# Substitutions in a minibinder against a Paracoccus SH3 domain-containing protein

Target, an SH3 domain-containing protein from Paracoccus: MWKMVVAVGIACGTGLPMSAQQLDVPVVEHEGDGQAASCGLSEVRGLKAGGDGFLAIRSGPGTTYRKIGELHNGDRVNQFSAQGDWVGIATSDGIIDQPGVCANDGPARKLTGTGLGWVHSDWLLWIAP

Starting binder: DELEKKYVKAAYRIIRKFLTKKQIKKQIEKQGYGDMTKEEAIEFAEENPVPPALVFAYWLLNQ

Modelled complex:
């Protein structure tokens, strides 16, 4: 008498839900030579003081995309490529999967990780470079 | 004069990787450079922690 128990533990990777790390439109870091900065630095400004004002971080460049986060006056972000009036950003507490972010040494690349998203540029003040 | 034009174009190419032309113009307005002549804006940028590439890109767009 013999019993075969086939326990195939398929941890089929939980399909990641559409989380704050997965964007409908990827943030793109432009090509670089490892010397010049491949991102900018901007600060959120112009939101109404004293209110519940925030700058929505969205999953893509437009108001029809999902809101995935918030920024407030004084928050700083790394700024990447733009589409229309929207810019791709990384929050200061984001953890980006690609090495050498802002010092890209290679072709333009899509970024993945946390803290990535799109914001309307009207509320960003360009600081550097 | 030809050398100055090369520097301004290089600054423009850098900033355009991050900002559209429309966004550059809005940034200048937000930062107050739009009231300055080119020479005044350059002198201001030399004395203050401002983004010189943005100033040069703005003046290129207005040529």
């Amino acid at each position: 008498m013999w019993k075969m128990v086939v326990a195939v533990g398929i941890a089929c990777g939980t399909g990641l839900p559409m989380s704050a790390q997965q964007l409908d439109v990827p943030v793109v870091e432009h090509e670089g030579d490892g010397q010049a900065a491949s991102c900018g630095l901007s600060e959120v400004r112009g939101l109404k003081a004293g209110g519940d004002g925030f700058l929505a971080i969205r999953s893509g460049p437009g108001t029809t995309y999902r809101k995935i986060g918030e920024l407030h006056n004084g928050d700083r972000v790394n700024q990447f490529s733009a589409q229309g009036d929207w810019v791709g950003i990384a929050t200061s507490d984001g953890i980006i999967d690609q090495p050498g972010v802002c010092a890209n040494d290679g072709p333009a690349r899509k970024l993945t990780g946390t803290g990535l998203g799109w914001v309307h540029s009207d509320w960003l003040l360009w600081i550097a470079p | 004069d030809e050398l100055e034009k090369k520097y301004v174009k290089a600054a423009y190419r850098i900033i355009r990787k991050f900002l559209t032309k429309k966004q550059i113009k809005k940034q200048i307005e937000k930062q107050g450079y739009g009231d300055m002549t080119k020479e005044e804006a350059i002198e201001f940028a030399e004395e203050n922690p401002v983004p010189p590439a943005l100033v040069f890109a703005y003046w290129l767009l207005n040529q």

Every structure and binding outcome here is computed, not measured.

## Design 1: Gln31Asn

How does Gln31Asn stack up against the starting binder, the first incumbent?

Prediction: Behind it. In helix 2, the binder's Gln31 lies against the target's Leu125 and hydrogen-bonds to the Trp126 backbone. Asparagine keeps the amide but is a carbon shorter, and may not reach. The complex cannot be modelled with confidence.

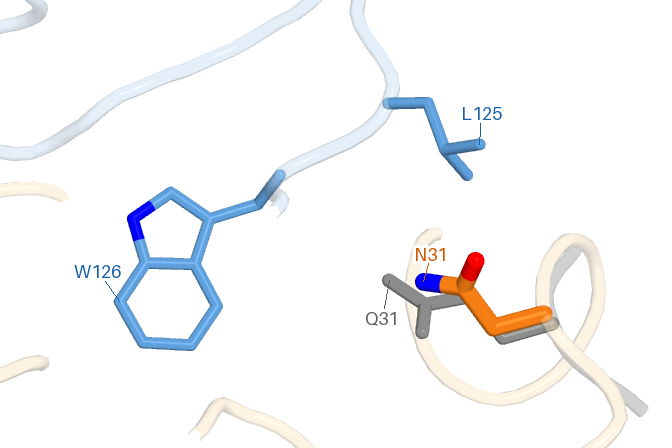
Gln31Asn near Leu125 and Trp126, with the old side chain gray, the new one orange and target residues blue. Only one of the repeated predictions is pictured each time, with dashes for its possible hydrogen bonds; the text goes by what most predictions agree on, which may be fewer bonds.

## Design 2: Leu19His

Does Leu19His outperform the incumbent at binding?

Prediction: No, it underperforms. The binder's loop residue Leu19 rests against the target's Trp126. Polar histidine probably suits that hydrophobic surface less well, and its placement is uncertain.

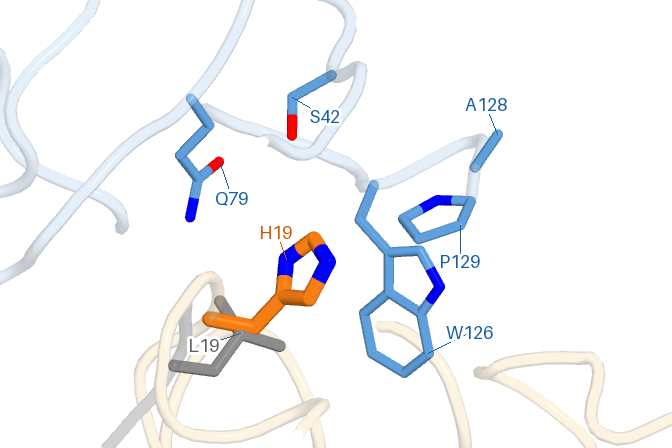
Leu19His near the target's Gln79, Trp126 and Pro129.

## Design 3: Gln31Thr

With Gln31Thr, does the binder hold onto the target as well as before?

Prediction: No, it holds on less well, and no reliable binding mode emerges. Like asparagine, threonine is polar but short, suggesting that glutamine's length matters for reaching the target's Leu125 and Trp126.

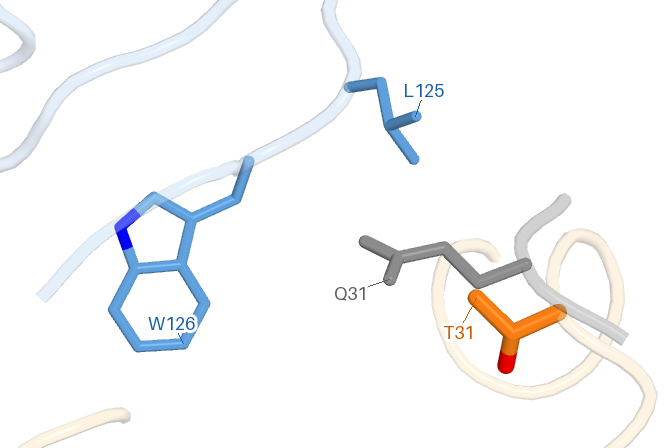
Gln31Thr beside the target's Leu125 and Trp126.

## Design 4: Pro51Leu

How does Pro51Leu compare with the incumbent on binding?

Prediction: It falls behind. The binder's Pro51, in helix 4, sits against the target's Trp126. Leucine is also nonpolar but may be too bulky here, though the modelled complex is too uncertain to tell.

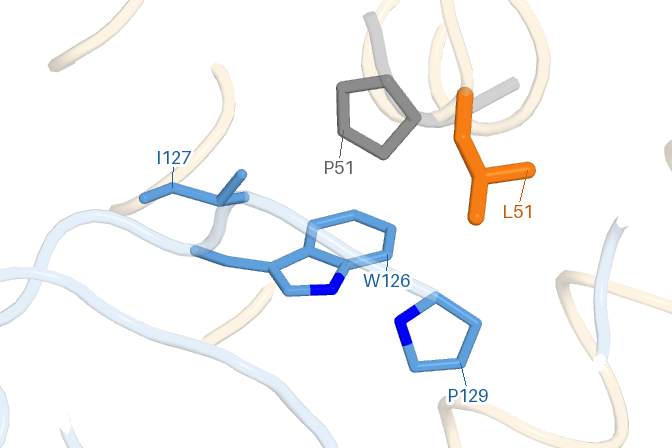
Pro51Leu near the target's Trp126, Ile127 and Pro129.

## Design 5: Lys30Met

Does Lys30Met outperform the incumbent?

Prediction: No, they perform alike. In helix 2, the binder's Lys30 touches the target's Asp122 and hydrogen-bonds to the backbone of Ser121, Asp122 and Leu124. Methionine gives up these bonds and leans on the target's Leu125, while the binder's Lys26 loses its salt bridge to Asp122. Hydrophobic contact may offset the polar losses. The incumbent stays.

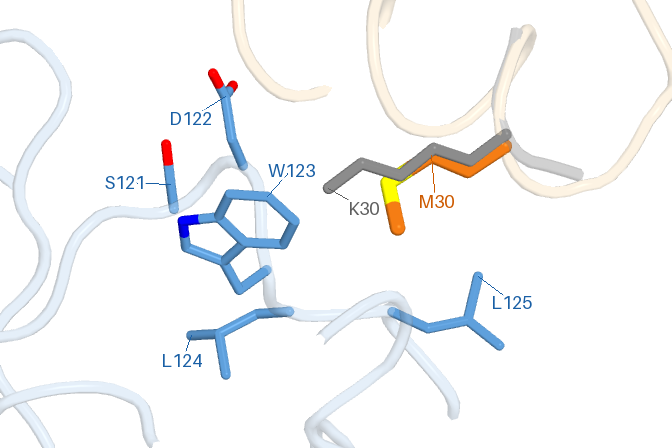
Lys30Met beside the target's Ser121 through Leu125.

## Design 6: Gln27Glu

Does the Gln27Glu variant hold on as well as the incumbent?

Prediction: Yes, about as well. The binder's Gln27, in helix 2, lies along the target's Leu125 and Trp126 and hydrogen-bonds to the backbone of Leu124 and Trp126. Glutamate, which cannot donate hydrogen bonds when charged, keeps only its packing against Trp126.

The binder shifts: its Gln23, Lys26 and Lys30 lose polar links, while its Thr20 gains contacts with the target's Asp85 and Ser121, and its Lys22 pairs with the target's Asp122. These exchanges seem to cancel, and the substitution is not kept.

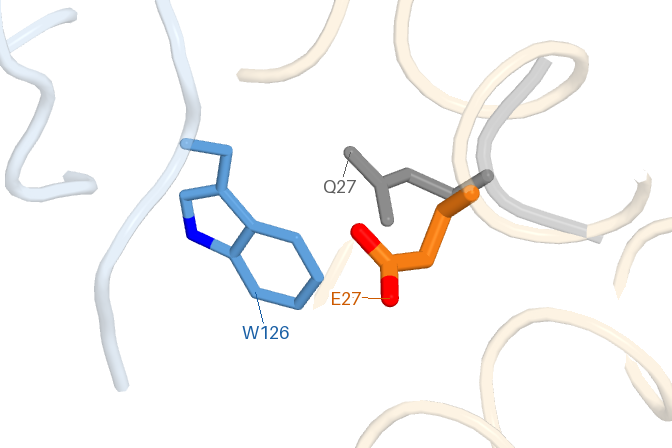
Gln27Glu at the target's Trp126, with the old binder laid onto the new pose.

## Design 7: Pro51Val

How does Pro51Val stack up against the incumbent?

Prediction: Roughly level. Valine, more compact than leucine, keeps proline's contact with the target's Trp126 and adds Pro129. As the binder shifts, its Ile15 also reaches Pro129, but its Phe18 leaves the target's His30, and its Gln23 and Lys26 rearrange their polar bonds. With no clear net gain, Pro51 stays.

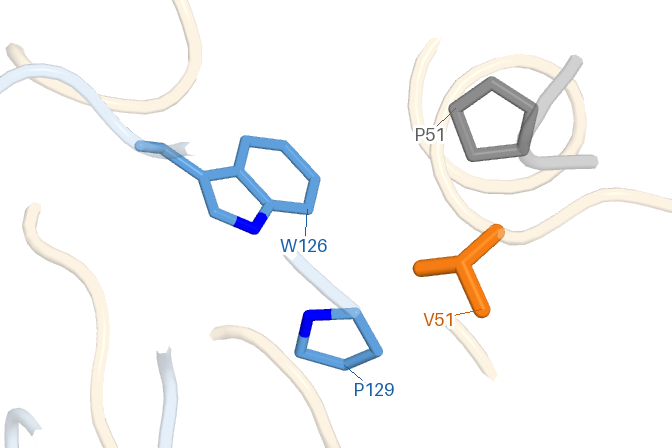
Pro51Val at the target's Trp126 and Pro129, with the old binder superimposed on the new pose.

## Design 8: Gln23Leu

Does Gln23Leu outperform the incumbent at binding?

Prediction: No, it underperforms. From helix 2, the binder's Gln23 hydrogen-bonds to the target's Ser121 and the backbone of Gly84. Leucine's side chain can do neither, which may explain why no dependable complex is found.

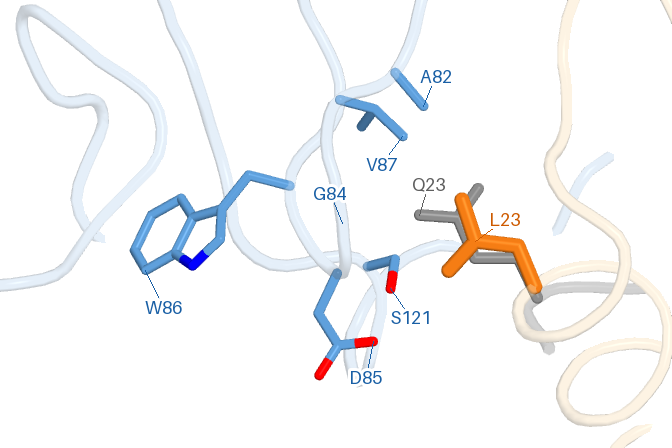
Gln23Leu near the target's Gly84, Asp85 and Ser121.

## Design 9: Ala53Pro

With Ala53Pro, does the binder hold on as well as before?

Prediction: Yes, and even better. At this helix 4 position, both alanine and proline only graze the target's Pro129. The binder also loses its Gln23 bond to the target's Ser121 and its Leu54 contact with Trp126, so contacts do not explain the gain. Proline may steady the local backbone. This design becomes the incumbent.

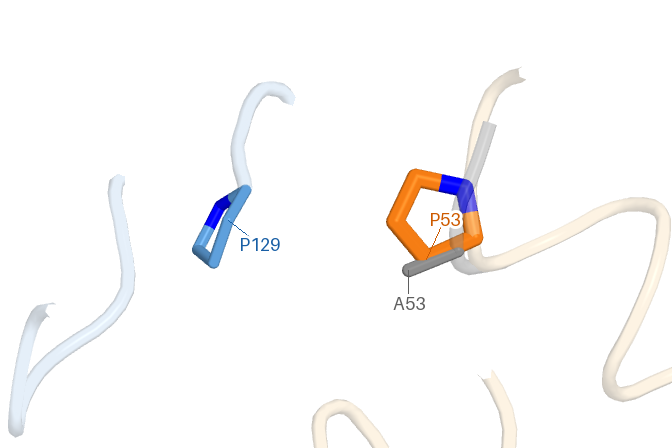
Ala53Pro beside the target's Pro129.

## Design 10: Gln23Ile and Pro51Ala

How does Gln23Ile with Pro51Ala compare with the incumbent?

Prediction: It comes in behind, with an uncertain binding mode. Isoleucine cannot make the bond from the binder's Gln23 to the target's Gly84 backbone, while Pro51 has no consistent target contact in this incumbent. The leucine result casts suspicion on position 23, but the two effects cannot be separated.

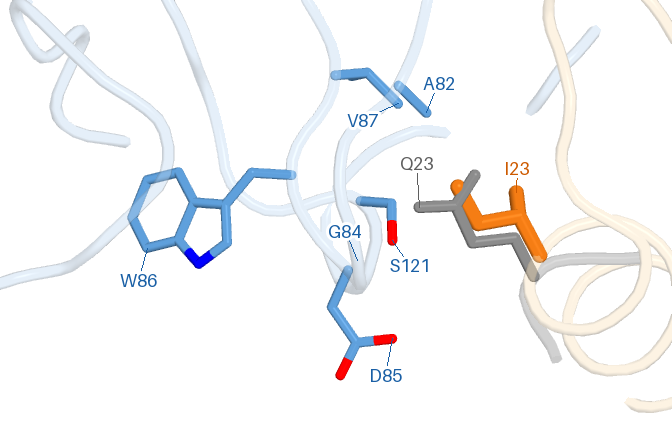
Gln23Ile near the target's Gly84, Asp85 and Ser121.

## Design 11: Thr20Arg

Does Thr20Arg outperform the incumbent?

Prediction: No, it underperforms by a wide margin. The binder's loop residue Thr20 only brushes the target's Ala82 and Gly84. Long, charged arginine may crowd that spot, although no trustworthy structure shows this.

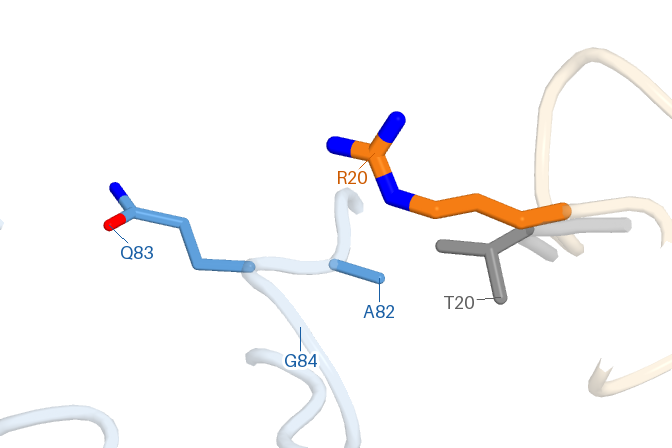
Thr20Arg near the target's Ala82, Gln83 and Gly84.

## Design 12: Pro53Glu

Does the Pro53Glu variant hold on as well as the incumbent?

Prediction: No, less well, and its placement is doubtful. The binder's Pro53 has only a light contact with the target's Pro129. Glutamate removes the rigid ring and brings charge toward a nonpolar neighbour, and either could be the cost.

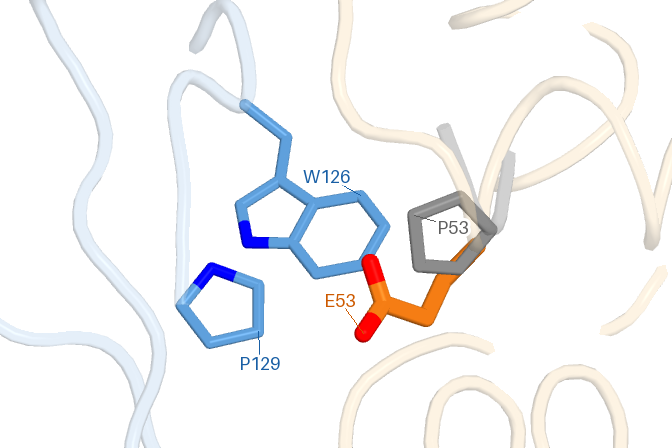
Pro53Glu near the target's Trp126 and Pro129.

## Design 13: Lys30Asn

How does Lys30Asn stack up against the incumbent?

Prediction: Far behind it, with no convincing complex. The binder's Lys30 now lies against the target's Leu125 while still bonding to the backbone of Ser121, Asp122 and Leu124. Methionine was tolerated without those bonds, so asparagine's problem is plausibly that it is too short to supply either the bonds or the packing.

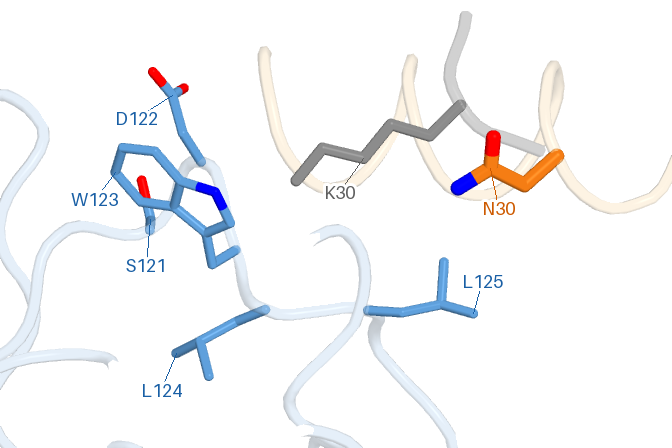
Lys30Asn beside the target's Ser121 through Leu125.

## Design 14: Lys30Arg

Does Lys30Arg outperform the incumbent at binding?

Prediction: No, it underperforms. Arginine keeps the contact with the target's Leu125, but loses lysine's backbone bonds and puts its positive charge near the target's Arg45. Repulsion could explain why it falls short where neutral methionine did not.

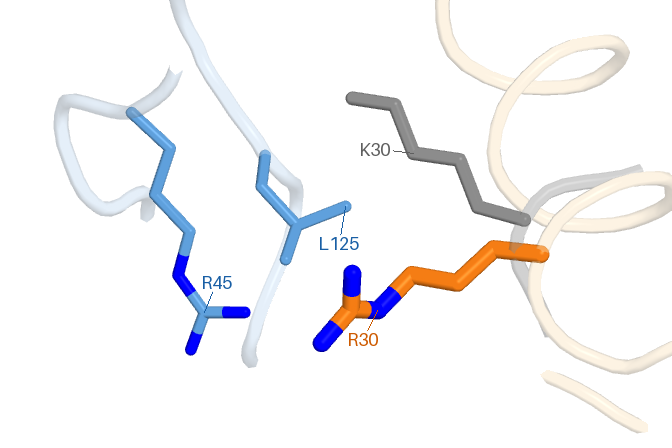
Lys30Arg near the target's Arg45 and Leu125, with the old binder laid onto the new pose.

## Design 15: Ile15Met and Gln31Asn

With Ile15Met and Gln31Asn, does the binder hold on as well as before?

Prediction: No, far less well, and the complex is poorly defined. The binder's Ile15, in helix 1, and Gln31 both contact the target's Trp126. Methionine is more flexible than isoleucine, and asparagine again shortens position 31. Gln31Asn alone set back an earlier incumbent, but methionine's share is unknown.

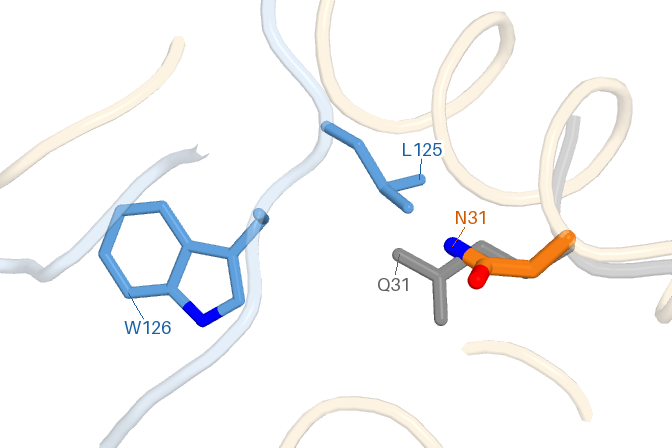
Gln31Asn beside the target's Leu125 and Trp126.

## Design 16: Lys17Tyr and Lys22Asn

How does Lys17Tyr with Lys22Asn compare with the incumbent?

Prediction: It comes out ahead. In helix 1, the binder's Lys17 touches the target's His30 and shares a backbone hydrogen bond with it. Tyrosine lies against both His30 and Glu31 and hydrogen-bonds to Glu31, a good use of a broad ring with a polar tip. In helix 2, Asn22 gives up lysine's salt bridge to the target's Asp85 and merely skims it.

The binder's Arg13 also gains contacts with the target's Ala36 and Ala37, and its Ile14 with Trp126. Closer engagement of helix 1 may explain the gain, but neither substitution is tested alone. Both carry forward.

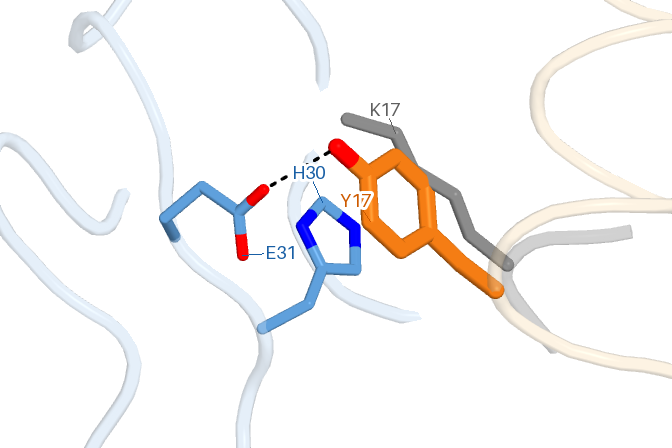
Lys17Tyr at the target's His30 and Glu31.

## Design 17: Pro52Ala

Does Pro52Ala outperform the incumbent?

Prediction: Yes, by a wide margin. Neither proline nor alanine at this helix 4 position makes a lasting target contact, and the binder's Gln23 regaining its bond to the target's Ser121 seems too little to explain the gain. Breaking up a run of prolines may let the helix settle better. This design becomes the incumbent.

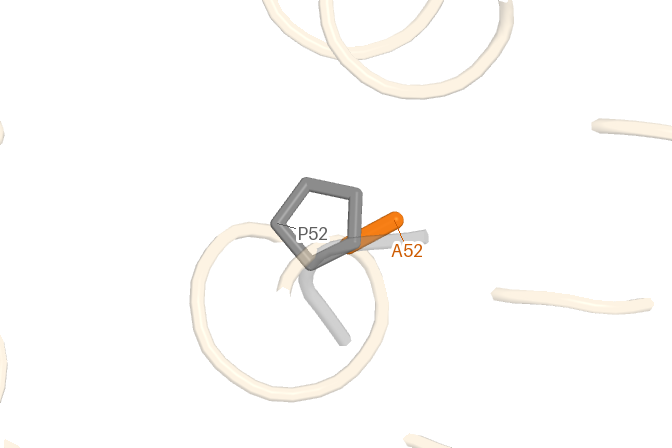
Pro52Ala, with no target residue close enough to draw.

## Design 18: Ile14Leu and Tyr17Thr

With Ile14Leu and Tyr17Thr, does the binder hold on as well as before?

Prediction: No, far less well, and it cannot be placed reliably. Leucine reshapes the binder's Ile14, which fits against the target's Trp126 and Pro129. Threonine lacks the ring and reach that Tyr17 brings to the target's His30 and Glu31. Either change could be responsible.

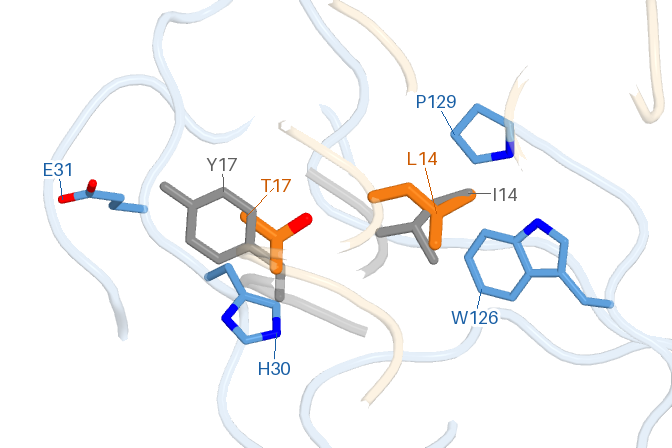
Tyr17Thr and Ile14Leu near the target's His30, Glu31, Trp126 and Pro129.

## What this target wants from a binder

The best design is design 17, which carries Lys17Tyr, Lys22Asn, Pro52Ala and Ala53Pro. Its interface is modelled with confidence, and it is predicted to bind far better than the starting binder.

Final binder: DELEKKYVKAAYRIIRYFLTKNQIKKQIEKQGYGDMTKEEAIEFAEENPVPAPLVFAYWLLNQ

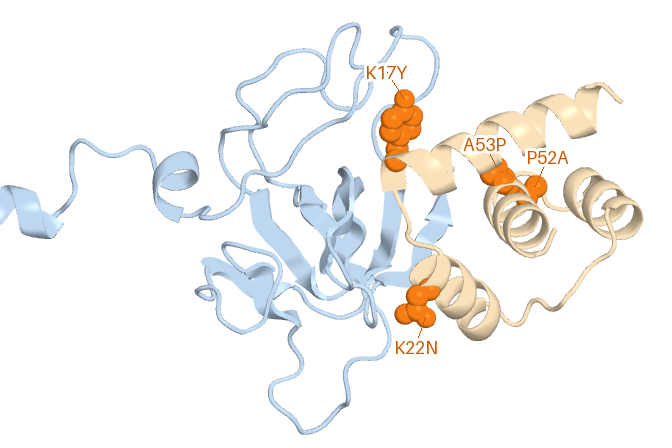
The final complex, with the target pale blue, the binder pale orange and side chains that differ from the start as orange spheres.

The predictions favor hydrophobic cover for the target's Trp126, supplied by the binder's Ile14, Phe18, Leu19 and Leu54. Phe18 also reaches the target's His30, Ser38, Cys39 and Phe80. Tyrosine at binder position 17 appears to suit the target's His30 and Glu31, though it is only tested alongside Asn22.

Along binder helix 2, they favor long side chains that reach the target's backbone: glutamine at 23 and 31, glutamine at 27 with glutamate tolerated, and lysine at 30 with methionine tolerated. In helix 4, they favor proline or valine at 51, alanine at 52 and proline at 53, the last two probably for their effect on the binder's shape.

They disfavor short side chains at binder positions 30 and 31, a hydrophobic residue at 23, histidine at 19, arginine at 20 or 30, leucine at 51 and glutamate at 53.